# Designing a nanobody against a Pseudomonas response regulator

The target is a response regulator transcription factor from Pseudomonas, possibly a single domain of it.

Target sequence: MKKNNKDLTKREHEVLQLLLQGETNKRIALMLGISDFTVREYVSSILRKKGANSRWKLFTEKLNKP

Starting nanobody, numbered sequentially along the chain: QVQLQESGGGLVQPGGSLRLSCAASGDISGVGIMGWYRQAPGHQRELVAVKLSRQDPAYTESVKGRFTISRDNARKMVYLQMNSLKPEDTAVYYCNALRATITPGSEEYYVYWGQGTQVTVSS

Folding the sequences together gives this model.
């Protein structure tokens, strides 16, 4: 049985989109009207749910598709 | 969509330098991540460098301090400056780019690849 905590929330999807556009946490915070700390919590949650130990790993795995 | 074309490869002696260029055409809005990969004969394709639009680039360990990726959005260009080249850098070098569209219930990823440019480091 898959856990529901692996599904991204609406806000996590918004943060993920901006991450994949190459935005910094500070920039994302400004764009979404939230704190830098809150963005870091979203990023941490996204990485955990995607099984990535870093944003670098998340990006490079997506880029390395044929 | 997005098309990528590499240039600047060639034959160079150990210790030499080359600058690879990747020209993008089409709509590159929303393309926040671009990179360089390389593939040597008999080996799997490997990451060399990645550039995000607003963050410092990242490199695989074997090229740190020798290679520099840069991006010129106005000219739709990505570059790879390769210094202190070694025979083990011999490979076909590919430029690539990622566009992602993320909405609740949908994660769509589009990866674009160039045709590659050969780099040969040989005495």

Every structure here is computed, and every effect comes from comparing predicted interfaces rather than from measurement.

1. What happens when the binder's CDR3 residue Tyr109, which rests against the target's Leu20 and Lys62, changes to Leu? Predicted affinity falls relative to the starting design, our first baseline. The variant cannot be placed reliably on the target, so its contacts are unknown. Leucine may be too short, or too purely hydrophobic, for a site beside a lysine.

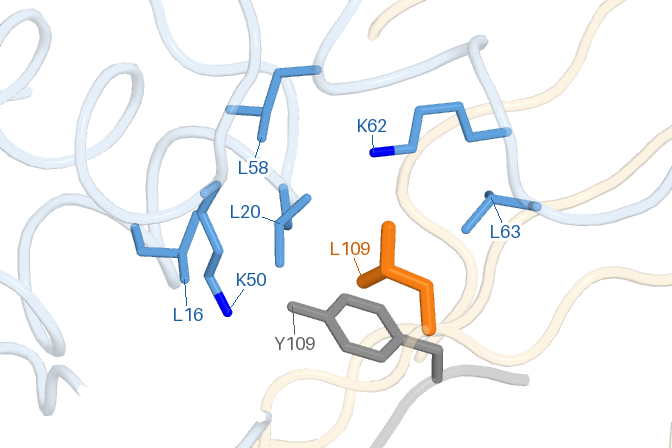
Tyr109 to Leu near the target's Leu20 and Lys62, with the old side chain gray, the new one orange and target residues blue. The close-ups each come from a single predicted structure, whose polar contacts are dashed; the text goes by what most predictions agree on, which may be fewer bonds.

2. How does the binder respond to Gly30 to Tyr, Arg54 to Tyr and Ala100 to Leu together? Gly30 grazes the target's Gln21, and Ala100 touches its Leu20 and makes a backbone hydrogen bond to Gln17. Arg54 pairs backbones with the target's Gly22, forms a salt bridge with Glu23 and lies against the like-charged Arg27. The variant is disfavored by the calculation, and its pose is uncertain. Losing the salt bridge or crowding the small positions could each be responsible.

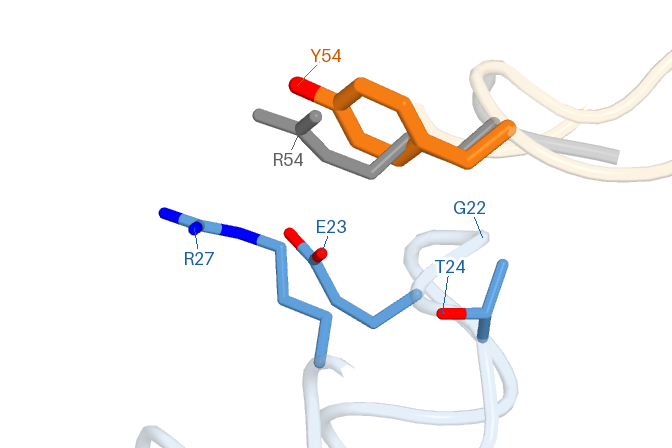
Arg54 to Tyr, with the target's Gly22, Glu23, Thr24 and Arg27.

3. What about Ser53 to Asp with Ala100 to Gly? Ser53, in CDR2, hydrogen-bonds to the backbone of the target's Gln21, while Ala100 meets its Gln17 and Leu20. The modelled interaction gets weaker, and no dependable binding geometry emerges. Aspartate might be repelled by the target's nearby Glu23, and glycine removes a methyl group and may loosen the loop, but the effects cannot be separated.

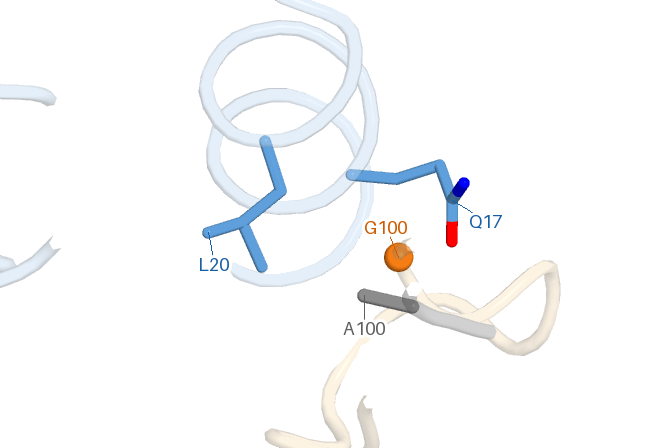
Ala100 to Gly, laid onto the baseline's pose beside the target's Gln17 and Leu20.

4. What does Ala100 to Pro do alone, at a position whose backbone bonds to the target's Gln17 and which touches its Leu20? This swap is predicted to be deleterious, and it leaves the arrangement of the complex in doubt. Proline lacks a backbone NH and restricts the chain, so it may disturb the loop shape that supports the hydrogen bond.

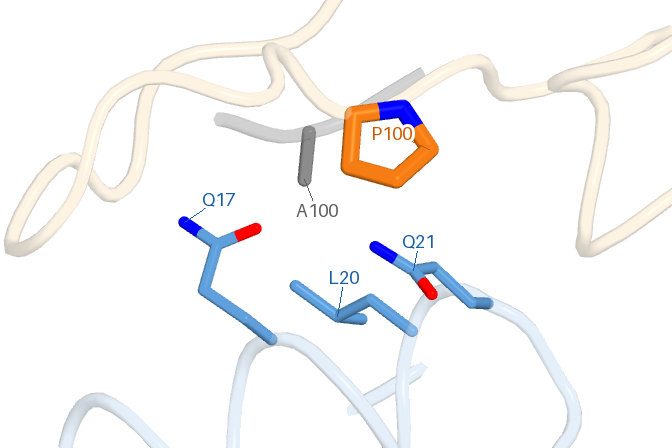
Ala100 to Pro, with the target's Gln17, Leu20 and Gln21.

5. What follows from Leu52 to Gln in CDR2, where the leucine lies against the target's Gly22 and Phe59? The modelled interface deteriorates, with no trustworthy pose to inspect. A polar amide is plausibly a poor match for this largely nonpolar spot.

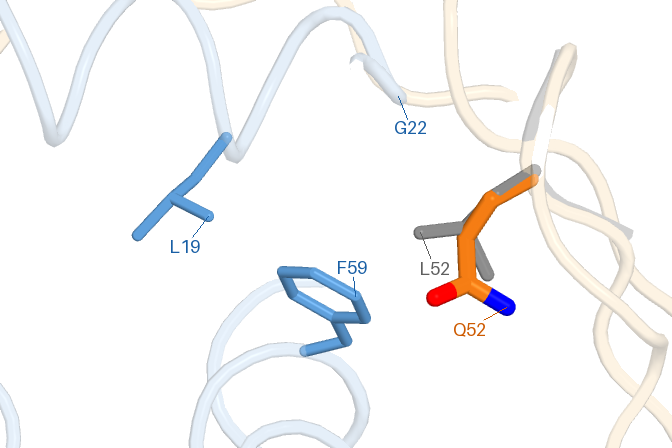
Leu52 to Gln, with the target's Leu19, Gly22 and Phe59.

6. How does Asn96 to Asp fare, given that the asparagine hydrogen-bonds to the backbone of the target's Leu63? Predicted affinity falls, and the binder's position becomes uncertain. Aspartate has nearly the same shape but cannot donate a hydrogen bond, which would matter if the partner is the backbone carbonyl.

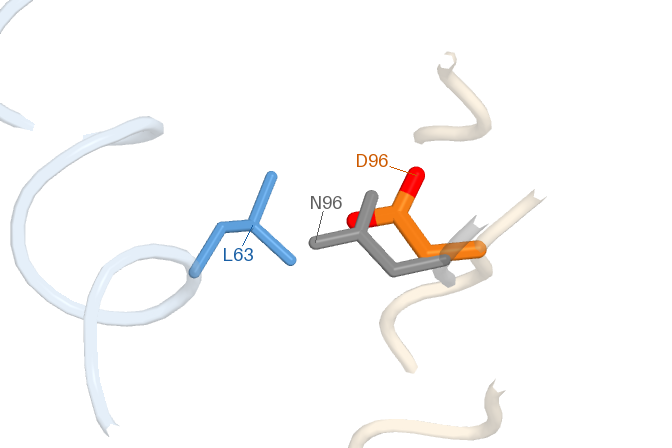
Asn96 to Asp, with the target's Leu63.

7. What is the effect of Gln55 to Glu in CDR2? The glutamine touches the target's Thr24 and hydrogen-bonds to the backbone of its Glu23. The swap is predicted to be beneficial, and this variant becomes the baseline. Glu55 stays against Thr24 but gives up the hydrogen bond. The binder's Leu52 leaves the target's Gly22 and gains a backbone hydrogen bond to the target's Arg55, while the binder's Tyr37 and Ser53 lose their bonds to Thr60 and Gln21. These contacts do not clearly explain the gain, though a negative charge may suit the neighborhood of that arginine.

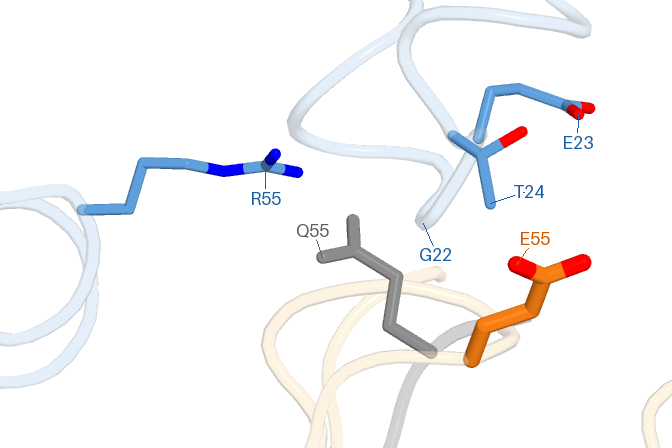
Gln55 to Glu, with the target's Glu23, Thr24 and Arg55.

8. What if CDR2 takes Leu52 to Ala, Ser53 to Lys and Ala58 to Tyr at once? In the baseline, Leu52 and Ala58 both touch the target's Trp56, Leu52 also bonds to its Arg55, and Ser53 sits against its Thr24. The modelled interaction gets much stronger, and all three swaps are carried forward. Ala52 and Tyr58 both meet Trp56, and Lys53 lies against Gly22. The binder's Glu55 now forms a salt bridge with the target's Arg55. Elsewhere, the binder's Val50 reaches Thr60 and its Arg54 meets Arg27, while its Leu47 leaves Trp56. A smaller residue at 52 may let the loop settle while tyrosine offers the tryptophan a broad aromatic surface, but no single swap can be credited.

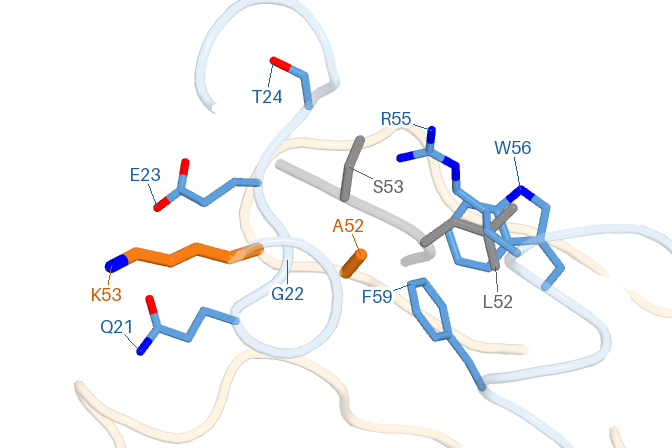
Leu52 to Ala and Ser53 to Lys, with target residues including Gly22, Thr24, Arg55 and Trp56.

9. What comes of Thr103 to Tyr, at a CDR3 position that only brushes the target's His13? The swap is predicted to be neutral, and the baseline stays. Tyrosine makes the same glancing contact, probably because this side chain lies mostly outside the interface.

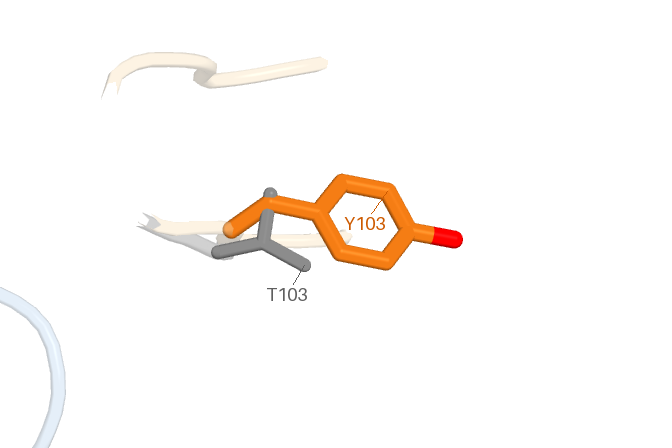
Thr103 to Tyr, with no target residue close enough to be drawn.

10. How do Gly32 to Ser and Val111 to Gly work together? Gly32, in CDR1, skims the target's Leu20, Gln21 and Gly22, and Val111, in CDR3, rests on its Leu63. Predicted affinity falls sharply. Ser32 lies against Gln21 and hydrogen-bonds to its backbone, but Gly111 loses Leu63 and only grazes Asn64. The lost hydrophobic contact may outweigh the new bond, although serine could also be a poor fit.

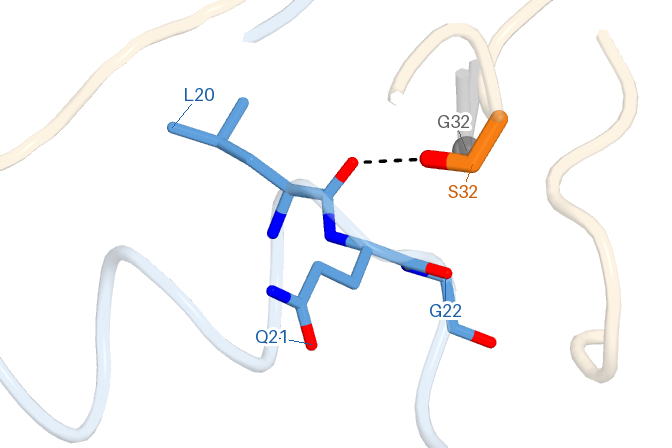
Gly32 to Ser, with the target's Leu20, Gln21 and Gly22.

11. What about Gly32 to Tyr, Asn96 to Thr and Tyr109 to Phe? Gly32 lightly touches the target's Leu20 through Gly22, Asn96 contacts and bonds to its Leu63, and Tyr109 lies on its Leu20 and Lys62. The calculation strongly disfavors this variant and gives it no reliable placement. A ring at 32 may not fit, threonine may not reach the Leu63 backbone, and phenylalanine removes a polar group near a lysine. Any of these could contribute.

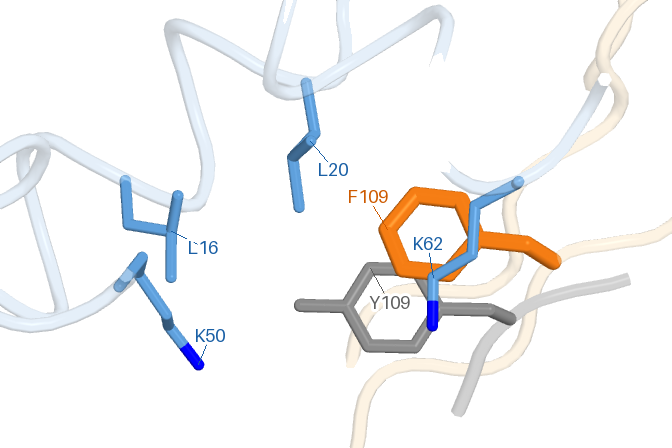
Tyr109 to Phe, with the target's Leu16, Leu20, Lys50 and Lys62.

12. What happens when Asn96 to Asp is paired with Ala100 to Met? Here Asn96 touches the target's Leu63 and bonds to its backbone, and Ala100 touches its Leu20. The modelled interface deteriorates greatly. Asp96 bonds to the target's Asn64 instead, and Met100 contacts Gln17 as well as Leu20. The binder's Glu107 gains Leu16, but its Leu98 loses Leu63 and its Tyr109 loses Leu20. CDR3 appears to shift off the hydrophobic patch. Aspartate is a likely contributor, since it is also disfavored alone in variant 6.

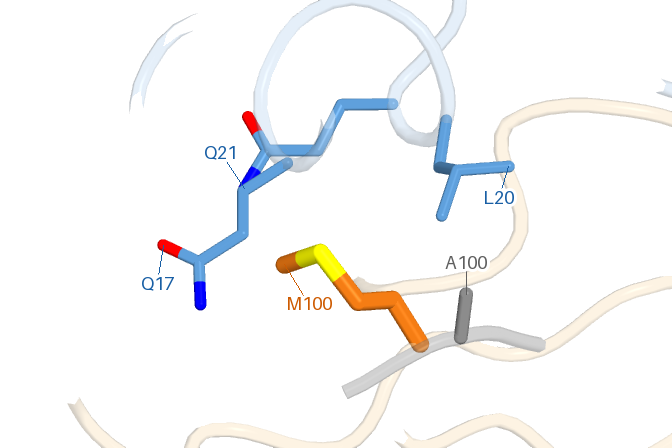
Ala100 to Met, with the target's Gln17, Leu20 and Gln21.

13. What do the conservative swaps Ile33 to Leu and Val111 to Ile do? Ile33, in CDR1, nestles among the target's Leu20, Phe59 and Leu63, and Val111 also meets Leu63. Together they are predicted to be highly deleterious, and the pose is unresolved. Both remain hydrophobic, so the result suggests that this patch is sensitive to branching or size at one or both positions.

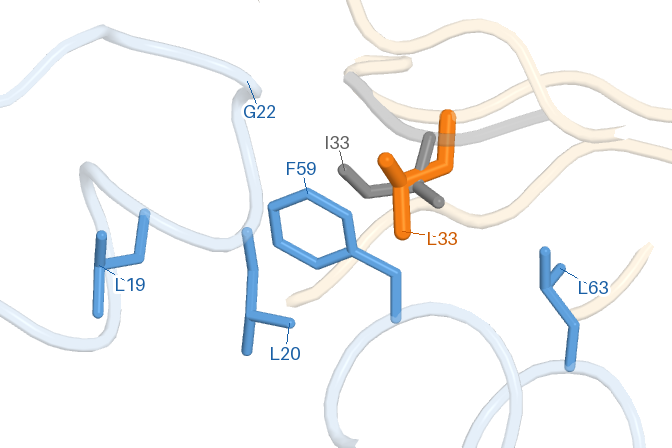
Ile33 to Leu, with target residues including Leu20, Phe59 and Leu63.

14. How does the design respond to Glu55 to Asp, Tyr58 to His and Leu98 to Phe? The binder's Glu55 touches the target's Thr24 and Trp56 and forms a salt bridge with the target's Arg55. Tyr58 lies against Trp56, and Leu98 against the target's Lys62 and Leu63. The modelled interaction gets much weaker, with no credible complex to examine. A shorter acid, a smaller ring by the tryptophan and extra bulk by Leu63 are all possible causes.

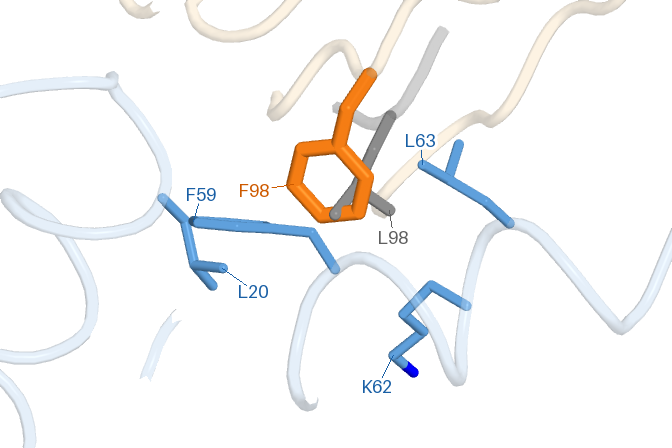
Leu98 to Phe, with the target's Leu20, Phe59, Lys62 and Leu63.

15. What results from Ala52 to Ile with Tyr58 to Ala, both at positions touching the target's Trp56? Predicted affinity drops steeply. Ile52 contacts the target's Gly22 and Phe59, as the original leucine does, and Ala58 still touches Trp56. The binder's Leu47, Arg54 and Ala100 regain contacts with Trp56, Glu23 and Gln17, respectively, but its Val50 loses Thr60 and its Glu55 comes away from Thr24 and Trp56. This largely reverses two swaps of variant 8 while keeping Lys53, suggesting that a small residue at 52, an aromatic at 58, or both matter to that gain.

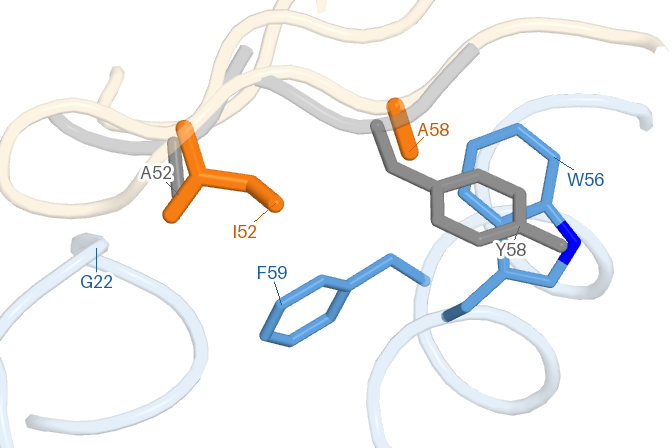
Ala52 to Ile and Tyr58 to Ala, with the target's Gly22, Trp56 and Phe59.

16. What about Val31 to Ile with Tyr109 to Glu? Val31, in CDR1, has no consistent contact with the target, and Tyr109 rests against its Leu20 and Lys62. The modelled interface improves, making this variant the baseline. Glu109 gives up Leu20 but stays against Lys62 and forms salt bridges with the target's Lys62 and Lys65. Ile31 only brushes Gln21, while the binder's Gly30 and Ala100 gain backbone hydrogen bonds to Gln21 and Gln17, respectively. Charge pairing, which the leucine of variant 1 cannot offer, is a likely reason, though Ile31 may share the credit.

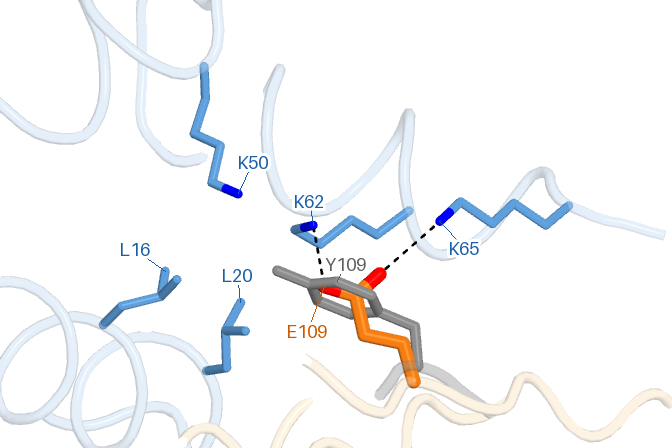
Tyr109 to Glu, with target residues including Leu20, Lys62 and Lys65.

17. What does Gly35 to Leu do, where the glycine makes only faint contact with the target's Leu63? The swap is strongly disfavored by the calculation, and the variant has no settled position on the target. The absence of a side chain may be what leaves room for Leu63, or leucine may disturb the nanobody's own packing.

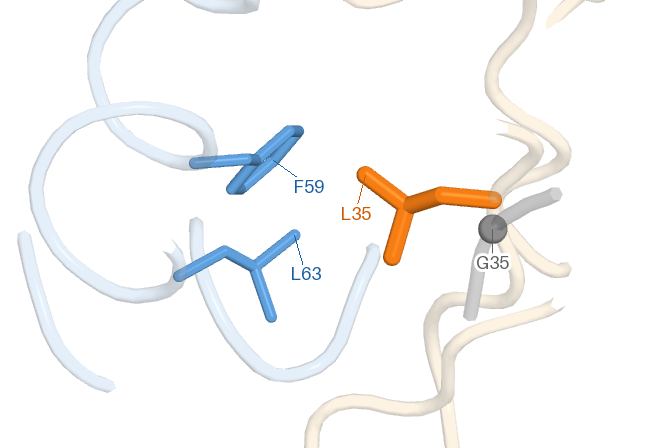
Gly35 to Leu, with the target's Phe59 and Leu63.

18. How do Ile28 to Leu and Val50 to Ile fare? Ile28 has no regular target contact, and the binder's Val50 touches the target's Thr60 and Leu63. Predicted affinity is about unchanged, so neither swap is kept. Leu28 stays out of the interface, while Ile50 extends its reach to the target's Trp56 and Phe59. The binder's Lys53 gains a salt bridge with Glu23, but its Ala52 loses Gly22 and its Leu98 loses Leu63. The gains and losses seem to cancel.

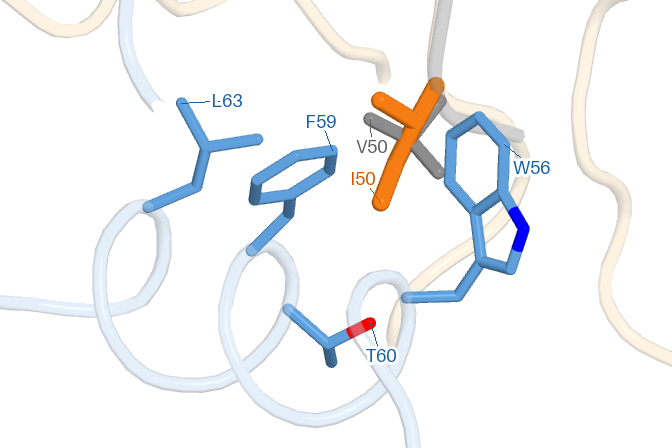
Val50 to Ile, with the target's Trp56, Phe59, Thr60 and Leu63.

19. What follows from Ala52 to Lys, Asn96 to Thr and Leu98 to Gly? Ala52 touches the target's Gly22, Asn96 contacts and bonds to its Leu63, and Leu98 lies against its Lys62 and Leu63. The combination is predicted to be severely deleterious, and the pose cannot be trusted. A long, charged residue at 52 may fit poorly, and the other swaps probably strip support from around Leu63, but their shares are unknown.

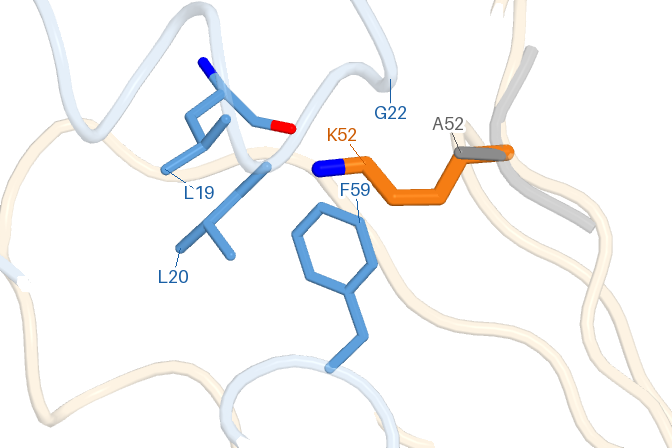
Ala52 to Lys, laid onto the baseline's pose near the target's Leu20, Gly22 and Phe59.

The best design overall is variant 16, which carries Val31 to Ile, Leu52 to Ala, Ser53 to Lys, Gln55 to Glu, Ala58 to Tyr and Tyr109 to Glu. Its interface is confidently modelled, and its predicted affinity is far above that of the starting design.

Final sequence: QVQLQESGGGLVQPGGSLRLSCAASGDISGIGIMGWYRQAPGHQRELVAVKAKREDPYYTESVKGRFTISRDNARKMVYLQMNSLKPEDTAVYYCNALRATITPGSEEEYVYWGQGTQVTVSS

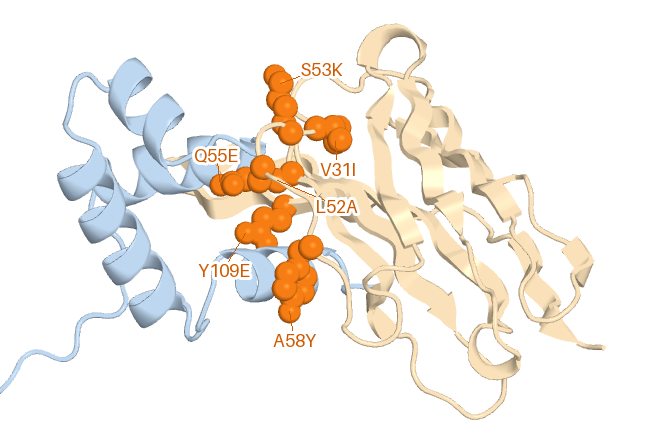
The whole final complex, with the target pale blue, the binder pale orange and the side chains that differ from the start as orange spheres.

What does this target want from a binder? The predictions favor closely fitted hydrophobic side chains over its Leu20, Phe59 and Leu63, supplied by the binder's Ile33, Val50, Leu98, Ala100 and Val111. They also favor keeping Gly35 and the hydrogen bond from Asn96 to the target's Leu63 backbone. In CDR2, the preferred combination is a small Ala52, Lys53 and an aromatic Tyr58 against the target's Trp56.

Around this core, the predictions favor complementary charges: the binder's Glu55 by the target's Arg55, and its Glu109 by the target's Lys62 and Lys65. The binder's Arg54 and Glu107 also form salt bridges, with the target's Glu23 and Lys50, although neither is tested alone. Likewise present but untested are the contacts of the binder's Ile102 with the target helix from His13 to Leu20, and of its framework residues Tyr37, Arg45, Leu47 and Trp113 with the stretch from Thr60 to Lys65.

The clearest swaps to avoid, each disfavored alone, are Leu at binder position 35, Gln at 52, Asp at 96, Pro at 100 and Leu at 109. Variants that alter positions 32, 33, 98 or 111 are also disfavored, though only in combination. Added bulk at the peripheral position 103 brings no predicted gain.